A tryptophan on a loop, in a patch otherwise rich in charged side chains, was the most distinctive residue of the site examined on the bacterial co-chaperonin GroES.

Target sequence: MKFSPLHDRILVKPVDAETKTKGGIIIPDTAQEKPMQADVVAVGKGRRLEDGRLVPIGVKVGDRILYGKWSGTEVKLAGVDHVILKEEDLFGVVG

The starting design was a 94-residue minibinder: SYLSLDEAIRELRRIIAIAARDAAEGMRLFRRIEAESLGNFTPEQIERIHEEIQKAFNENAMLDDSPIAQAFDRFHKEVFRRLLRLQARLRRQQ

Predicted starting complex, target first:
Amino acid sequence: MKFSPLHDRILVKPVDAETKTKGGIIIPDTAQEKPMQADVVAVGKGRRLEDGRLVPIGVKVGDRILYGKWSGTEVKLAGVDHVILKEEDLFGVVG
Amino acid sequence: SYLSLDEAIRELRRIIAIAARDAAEGMRLFRRIEAESLGNFTPEQIERIHEEIQKAFNENAMLDDSPIAQAFDRFHKEVFRRLLRLQARLRRQQ
């Protein structure tokens, strides 16, 4: 399982339903996109600016992150479900 | 005439495949089906549409930074943003 996300992409593994309940995250009942949790498996090198400078990704392998249910691209790697996100799709780092 | 749920899903899958080659054409076609049919579904049916067309987005995803890939990513985000807004609107009308 060797996948290297390009640019500002981040490979994450969604946390299953049983693991999410142990997180204790309070989700409002409002009519908004349901937040999802995932663990960062790999990160891209970062976003390249117009002047050529590279802005590194603001999360690292092993971080637990929060993102929107309808975000990202679902991919199966070695039979395991993953999601490819852009850094801008992250709501934040948990914990 | 209105499309059935299955017909809408099939048409949206075709539109997504078109958008992978030409995002502007995909958006034009999406806005047509949005105006003609999607408002007639329930919020639960919109959720089903999302689940089914996510498969088409996954199948057509381009993971590089090419202009075509960037345009498709914007199309993907805009389609889902519009579906979320529609679903919320439909829930308020219950």
């Amino acid at each position: 399982m060797k996948f290297s996300p390009l640019h500002d992409r981040i490979l994450v593994k969604p946390v299953d339903a049983e693991t999410k309940t142990k997180g204790g995250i309070i989700i409002p009942d409002t009519a908004q996109e349901k937040p999802m949790q995932a663990d960062v498996v790999a990160v891209g090198k970062g976003r390249r600016l117009e002047d050529g400078r590279l802005v590194p990704i603001g999360v690292k392998v092993g971080d637990r992150i929060l993102y929107g249910k309808w975000s990202g691209t679902e991919v199966k790697l070695a039979g395991v479900d993953h999601v490819i996100l852009k850094e801008e799709d992250l709501f934040g780092v948990v914990g | 005439s209105y499309l059935s749920l299955d017909e809408a899903i099939r048409e949206l899958r075709r539109i997504i495949a078109i958008a992978a080659r030409d995002a502007a054409e995909g958006m034009r076609l999406f806005r047509r089906i949005e105006a003609e049919s999607l408002g007639n579904f329930t919020p639960e049916q919109i959720e089903r549409i999302h689940e089914e067309i996510q498969k088409a987005f996954n199948e057509n995803a381009m993971l590089d930074d090419s202009p075509i890939a960037q345009a498709f990513d914007r199309f993907h985000k805009e389609v889902f943003r519009r579906l979320l807004r529609l679903q919320a609107r439909l829930r308020r009308q219950q």

All structures and outcomes were computed predictions, and none was checked by experiment. Each variant was made from the best design so far, called the template, and compared with it. Mutated positions always belong to the binder.

The first variant, D64→V, replaced a loop aspartate whose partners were unknown, because the starting design could not be placed reliably on GroES. It was predicted to bind worse. The variant had no dependable placement either, so no contact explained the loss.

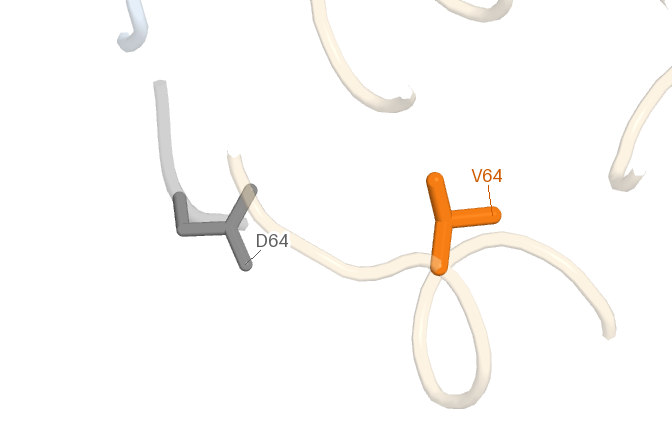
D64→V, with the old binder overlaid on the new pose and the old side chain gray, the new orange; target residues, blue in close-ups, are too distant to appear. Only one of the repeated predictions is pictured each time, with dashes for its possible hydrogen bonds; the description keeps to bonds found in a majority of the models.

D64→N exchanged the same aspartate for its neutral amide. Predicted binding was weaker, and the pose remained uncertain. Both replacements removed a negative charge, which suggested that the carboxylate was useful here.

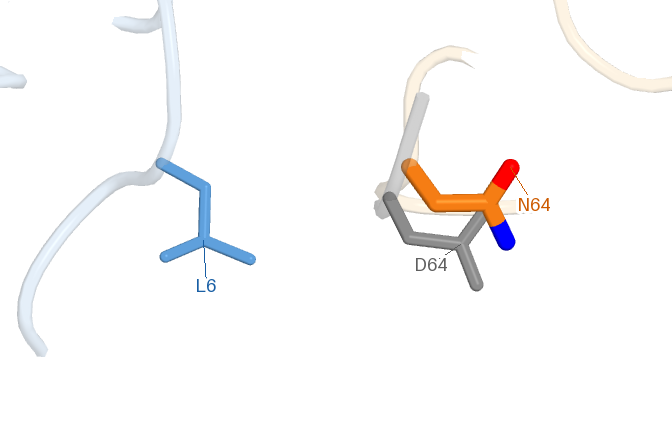
D64→N, shown with target L6.

D65→N made the same exchange at the next loop position, also without known partners. The result was a predicted loss. Charge may have mattered here too, but there was no trustworthy pose to show how.

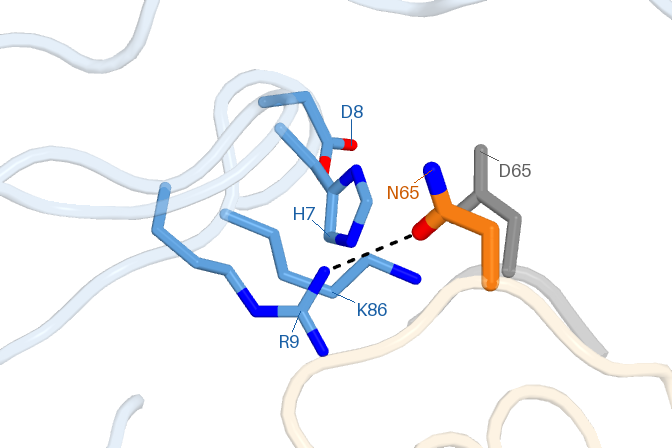
D65→N with target H7, D8, R9 and K86, the old binder overlaid on the new pose.

In helix 4, H76→Y put a larger aromatic ring in place of a histidine whose contacts were undefined. The mutation was predicted to be harmful. The binder still lacked a settled position, leaving the cause open.

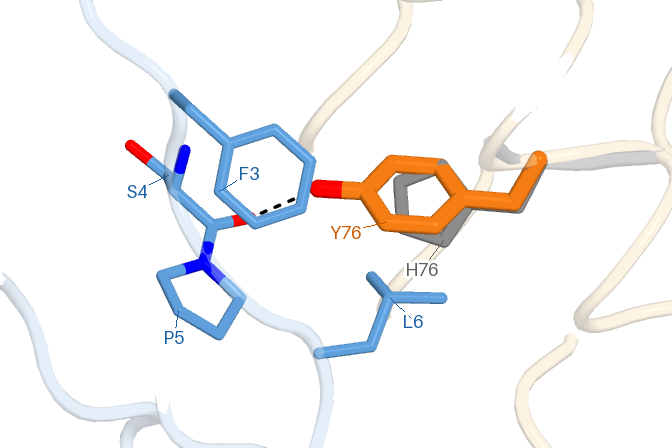
H76→Y with target F3, S4, P5 and L6, the old binder overlaid on the new pose.

N58→Q lengthened an amide side chain in helix 3, as yet without assigned partners, by one methylene group. This was predicted to weaken binding. No reliable complex emerged, although the unchanged amide hinted that length mattered.

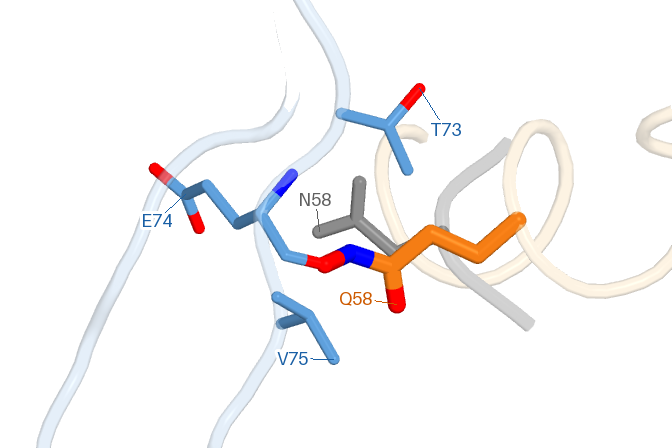
N58→Q beside target T73, E74 and V75.

E47→D shortened an acidic side chain in helix 3, whose contacts were likewise unknown. Predicted binding was about the same, and the starting design remained the template. The aspartate made no consistent contact with GroES.

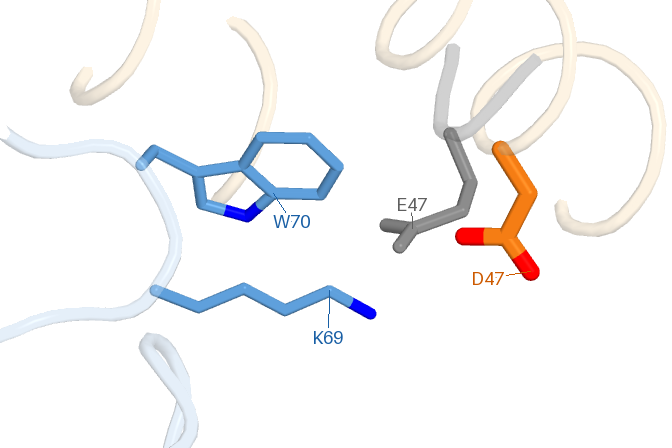
E47→D near target K69 and W70.

L84→I swapped a helix 4 leucine, with no established contacts, for its isomer. The predicted gain was large, and this variant became the template. The binder now adopted a well-defined pose, with its I84 resting against target Q32 and E33. Branching nearer the backbone may have fitted that loop better, though these contacts alone hardly explained so large an effect.

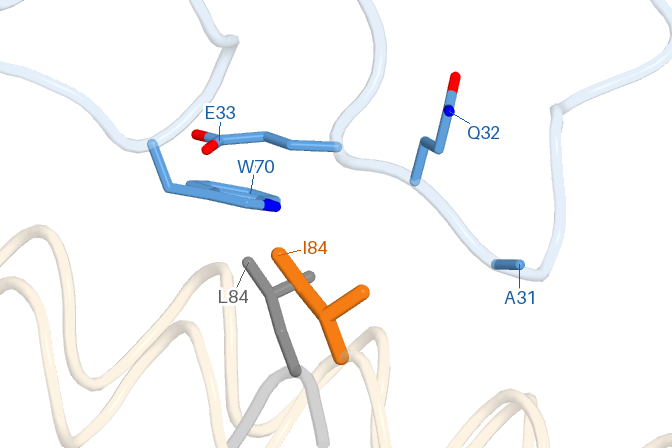
L84→I with target A31, Q32, E33 and W70.

D73→K reversed the charge of a helix 4 aspartate that formed a salt bridge with target K86 and lay near target E88. The variant was predicted to bind far worse. It lost the defined pose, plausibly because repulsion from K86 outweighed any attraction to E88.

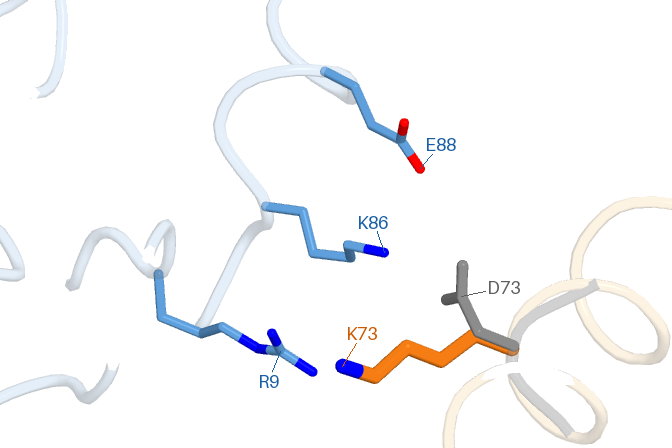
D73→K with target R9, K86 and E88, the variant overlaid on the template's pose.

I84→Y introduced a phenol ring where isoleucine lay against target Q32 and E33. Predicted binding was weaker. Tyrosine touched the same residues, so the difference probably lay in shape, with the compact isoleucine fitting better than either this ring or the original leucine.

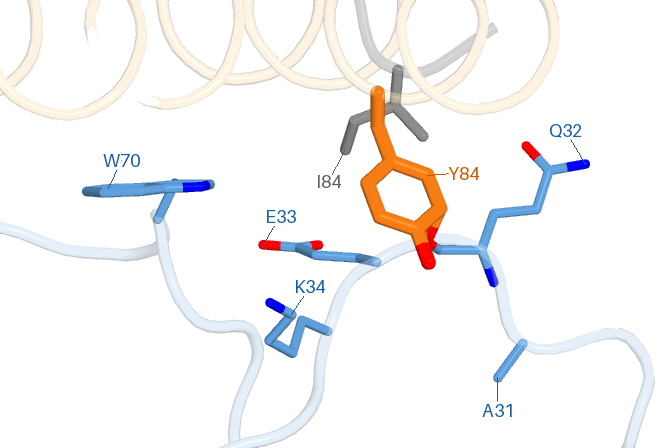
I84→Y among target A31, Q32, E33, K34 and W70.

E51→Y replaced a helix 3 glutamate that leaned on target W70. A large predicted loss followed, and the binder could no longer be placed with confidence. Aromatic rings can stack on tryptophan, but this position may have lacked room for one.

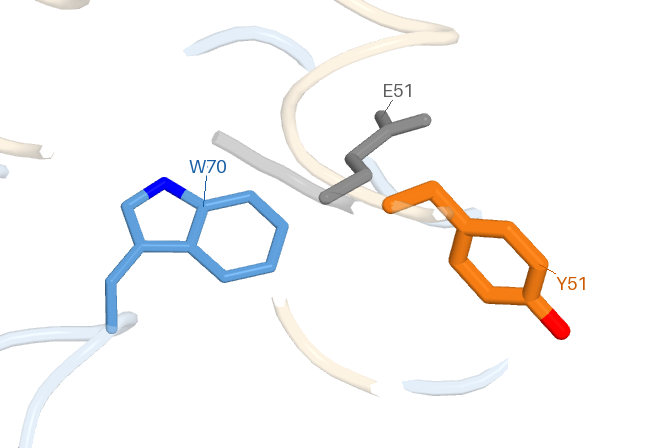
E51→Y beside target W70.

N58→H altered an asparagine that sat against target E74 and hydrogen-bonded to both its backbone and its side chain. The mutation was predicted to be very harmful, and no dependable pose remained. Histidine probably could not reproduce the geometry of the short amide, an interpretation consistent with the earlier glutamine result.

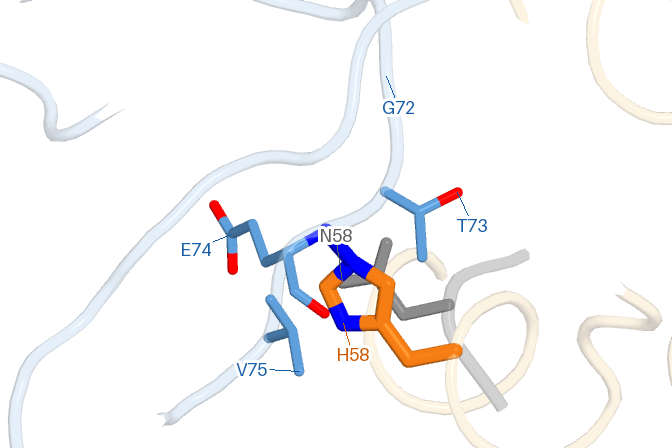
N58→H with target G72, T73, E74 and V75.

Q54→K added a positive charge in helix 3, where glutamine contacted target W70 and hydrogen-bonded to the backbone of target G72. It was predicted to strengthen binding and was carried forward with L84→I. Lysine kept both interactions, while binder L63 gained a contact with target T73. That added packing, or a general attraction toward nearby target E74, may have accounted for the gain.

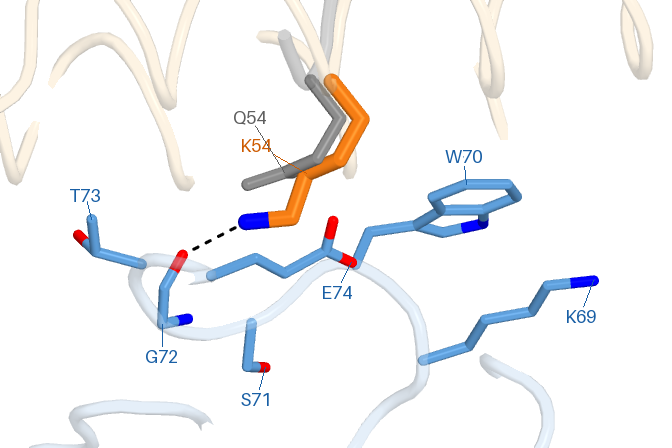
Q54→K alongside target residues K69 through E74.

N58→H was then made in the updated template, where the asparagine had the same hydrogen bonds to target E74. Predicted binding was again far weaker. The pose became uncertain, suggesting that lysine at binder position 54 could not compensate for disturbing those bonds.

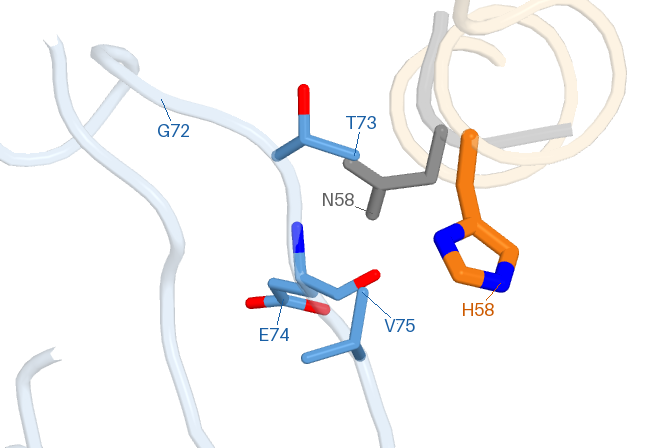
N58→H in the K54 binder, with target G72, T73, E74 and V75.

E47→F placed a hydrophobic ring where glutamate formed a salt bridge with target K69. This variant was predicted to bind much worse and had no settled placement. Loss of the charge pair, added bulk or both were likely causes. Aspartate, which kept the charge, had been tolerated, although in a design without a defined pose.

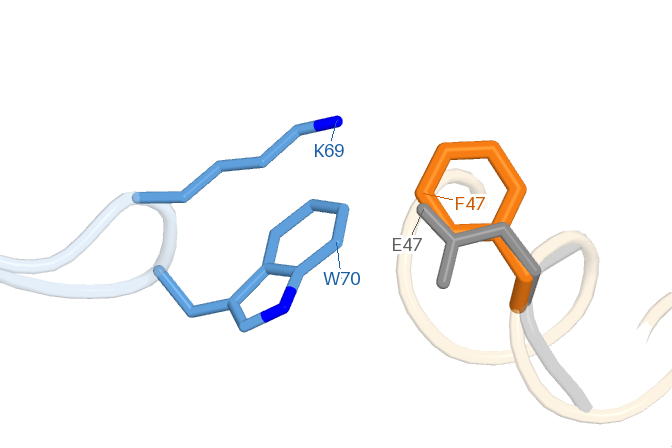
E47→F with target K69 and W70, the variant overlaid on the template's pose.

H50→M changed a helix 3 histidine that lay against target W70. The mutation was predicted to be helpful and joined the template. Methionine kept the same partner, and its flexible, nonpolar chain may have followed the indole surface more closely than the rigid, polar histidine ring.

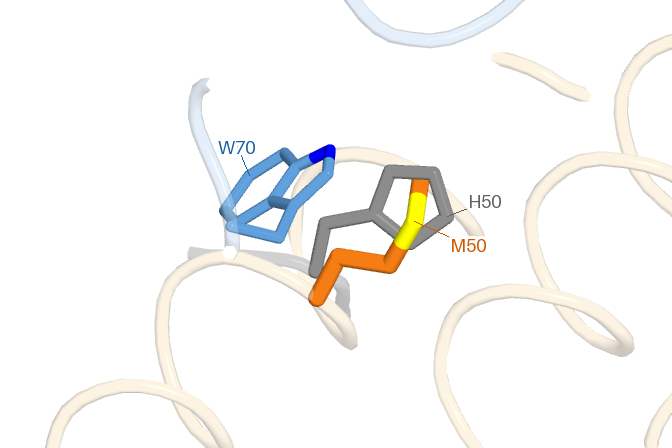
H50→M beside target W70.

H76→I removed a histidine that hydrogen-bonded to the backbone of target W70. The outcome was a predicted loss. Isoleucine made no lasting contact, although hydrogen bonds appeared from binder K54 to the backbone of target W70 and S71, and from binder D65 to target H7. These apparently did not make up the difference. Together with the tyrosine result, this suggested that both the size and the polarity of histidine suited the position.

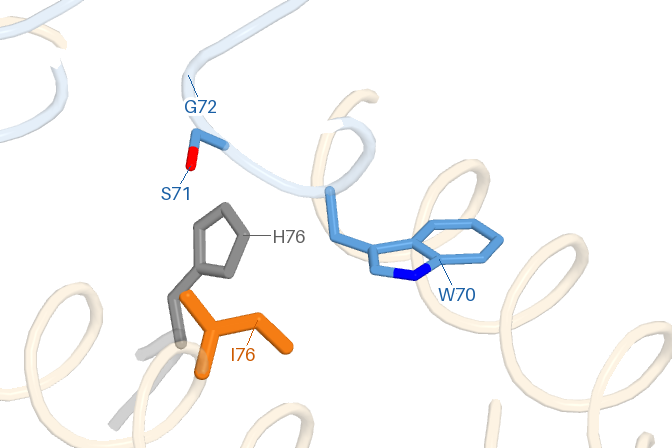
H76→I with target W70, S71 and G72.

D73→N neutralized the aspartate that paired with target K86 and lay close to target E88. It was predicted to be harmless but offered no clear gain, so the template was kept. Asparagine only grazed target R9 and K86. The salt bridge thus seemed dispensable, perhaps because repulsion from E88 disappeared with it, and the earlier lysine result more likely reflected added positive charge or length.

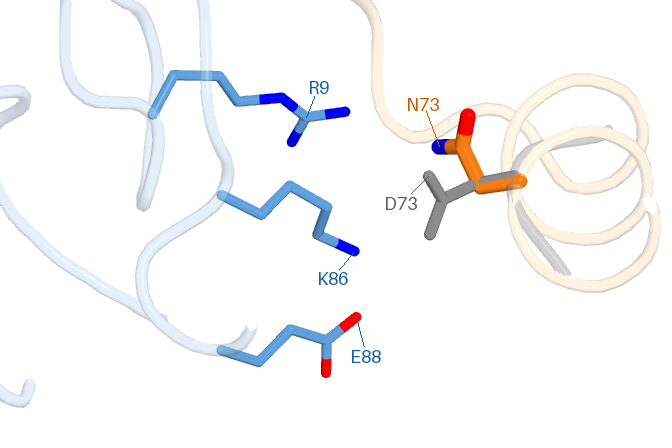
D73→N near target R9, K86 and E88.

K54→R substituted another basic residue for the lysine that touched target W70 and bonded to the backbone of target G72. Predicted binding was essentially unchanged, and lysine was retained. Arginine hydrogen-bonded to the backbone of target K69, S71 and G72, lay against W70 and E74, and formed a salt bridge with E74. The cost of desolvating and ordering these polar groups may have offset the extra interactions.

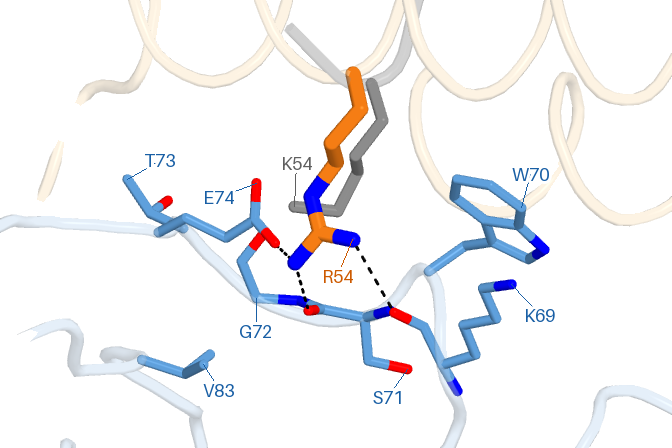
K54→R with target residues K69 through E74 and V83.

The best design was H50→M + Q54→K + L84→I, which had a confidently modelled interface and was predicted to bind far better than the starting design.

Final sequence: SYLSLDEAIRELRRIIAIAARDAAEGMRLFRRIEAESLGNFTPEQIERIMEEIKKAFNENAMLDDSPIAQAFDRFHKEVFRRLIRLQARLRRQQ

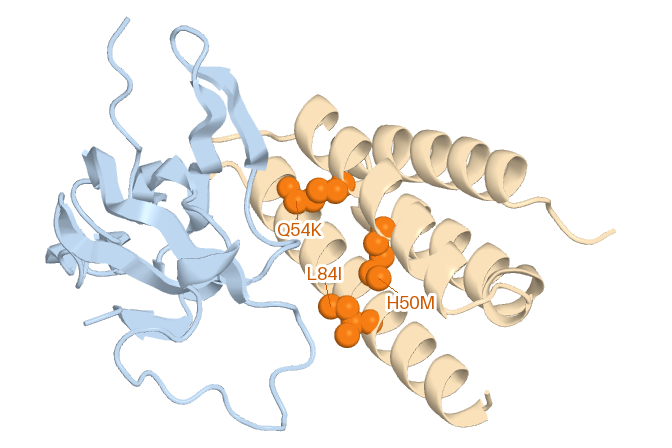
The final complex, with GroES pale blue, the binder pale orange and the side chains of binder M50, K54 and I84 as orange spheres.

Overall, the predictions favored a binder that surrounded target W70 from helices 3 and 4, using M50, E51, K54, F80 and I84. The preferred side chains were a flexible nonpolar one at position 50, a long basic one at 54, and isoleucine at 84, which also met target Q32 and E33. Hydrogen bonds to the target backbone accompanied this packing: binder N58 bonded to E74, K54 to G72 and H76 to W70. Asparagine at 58 and histidine at 76 were preferred to every replacement tried.

Around this center, the modelled interface paired opposite charges: binder E47 with target K69, binder D65 with target R9, and binder K77 with target E88 and D89. Binder D73 paired with target K86, but a neutral amide served about as well. In the binder's loop, A61 and L63 rested on target T73 and target I84, respectively, and the backbone of D64 bonded to target R9. Binder positions 61, 63, 77 and 80 were never varied, so their preferences remained untested.

The predictions argued against bulky aromatic replacements at binder positions 47, 51, 76 and 84, lysine at 73 and a larger side chain at 58. On weaker evidence, obtained before the pose was defined, they also disfavored removing the loop's negative charges at 64 and 65.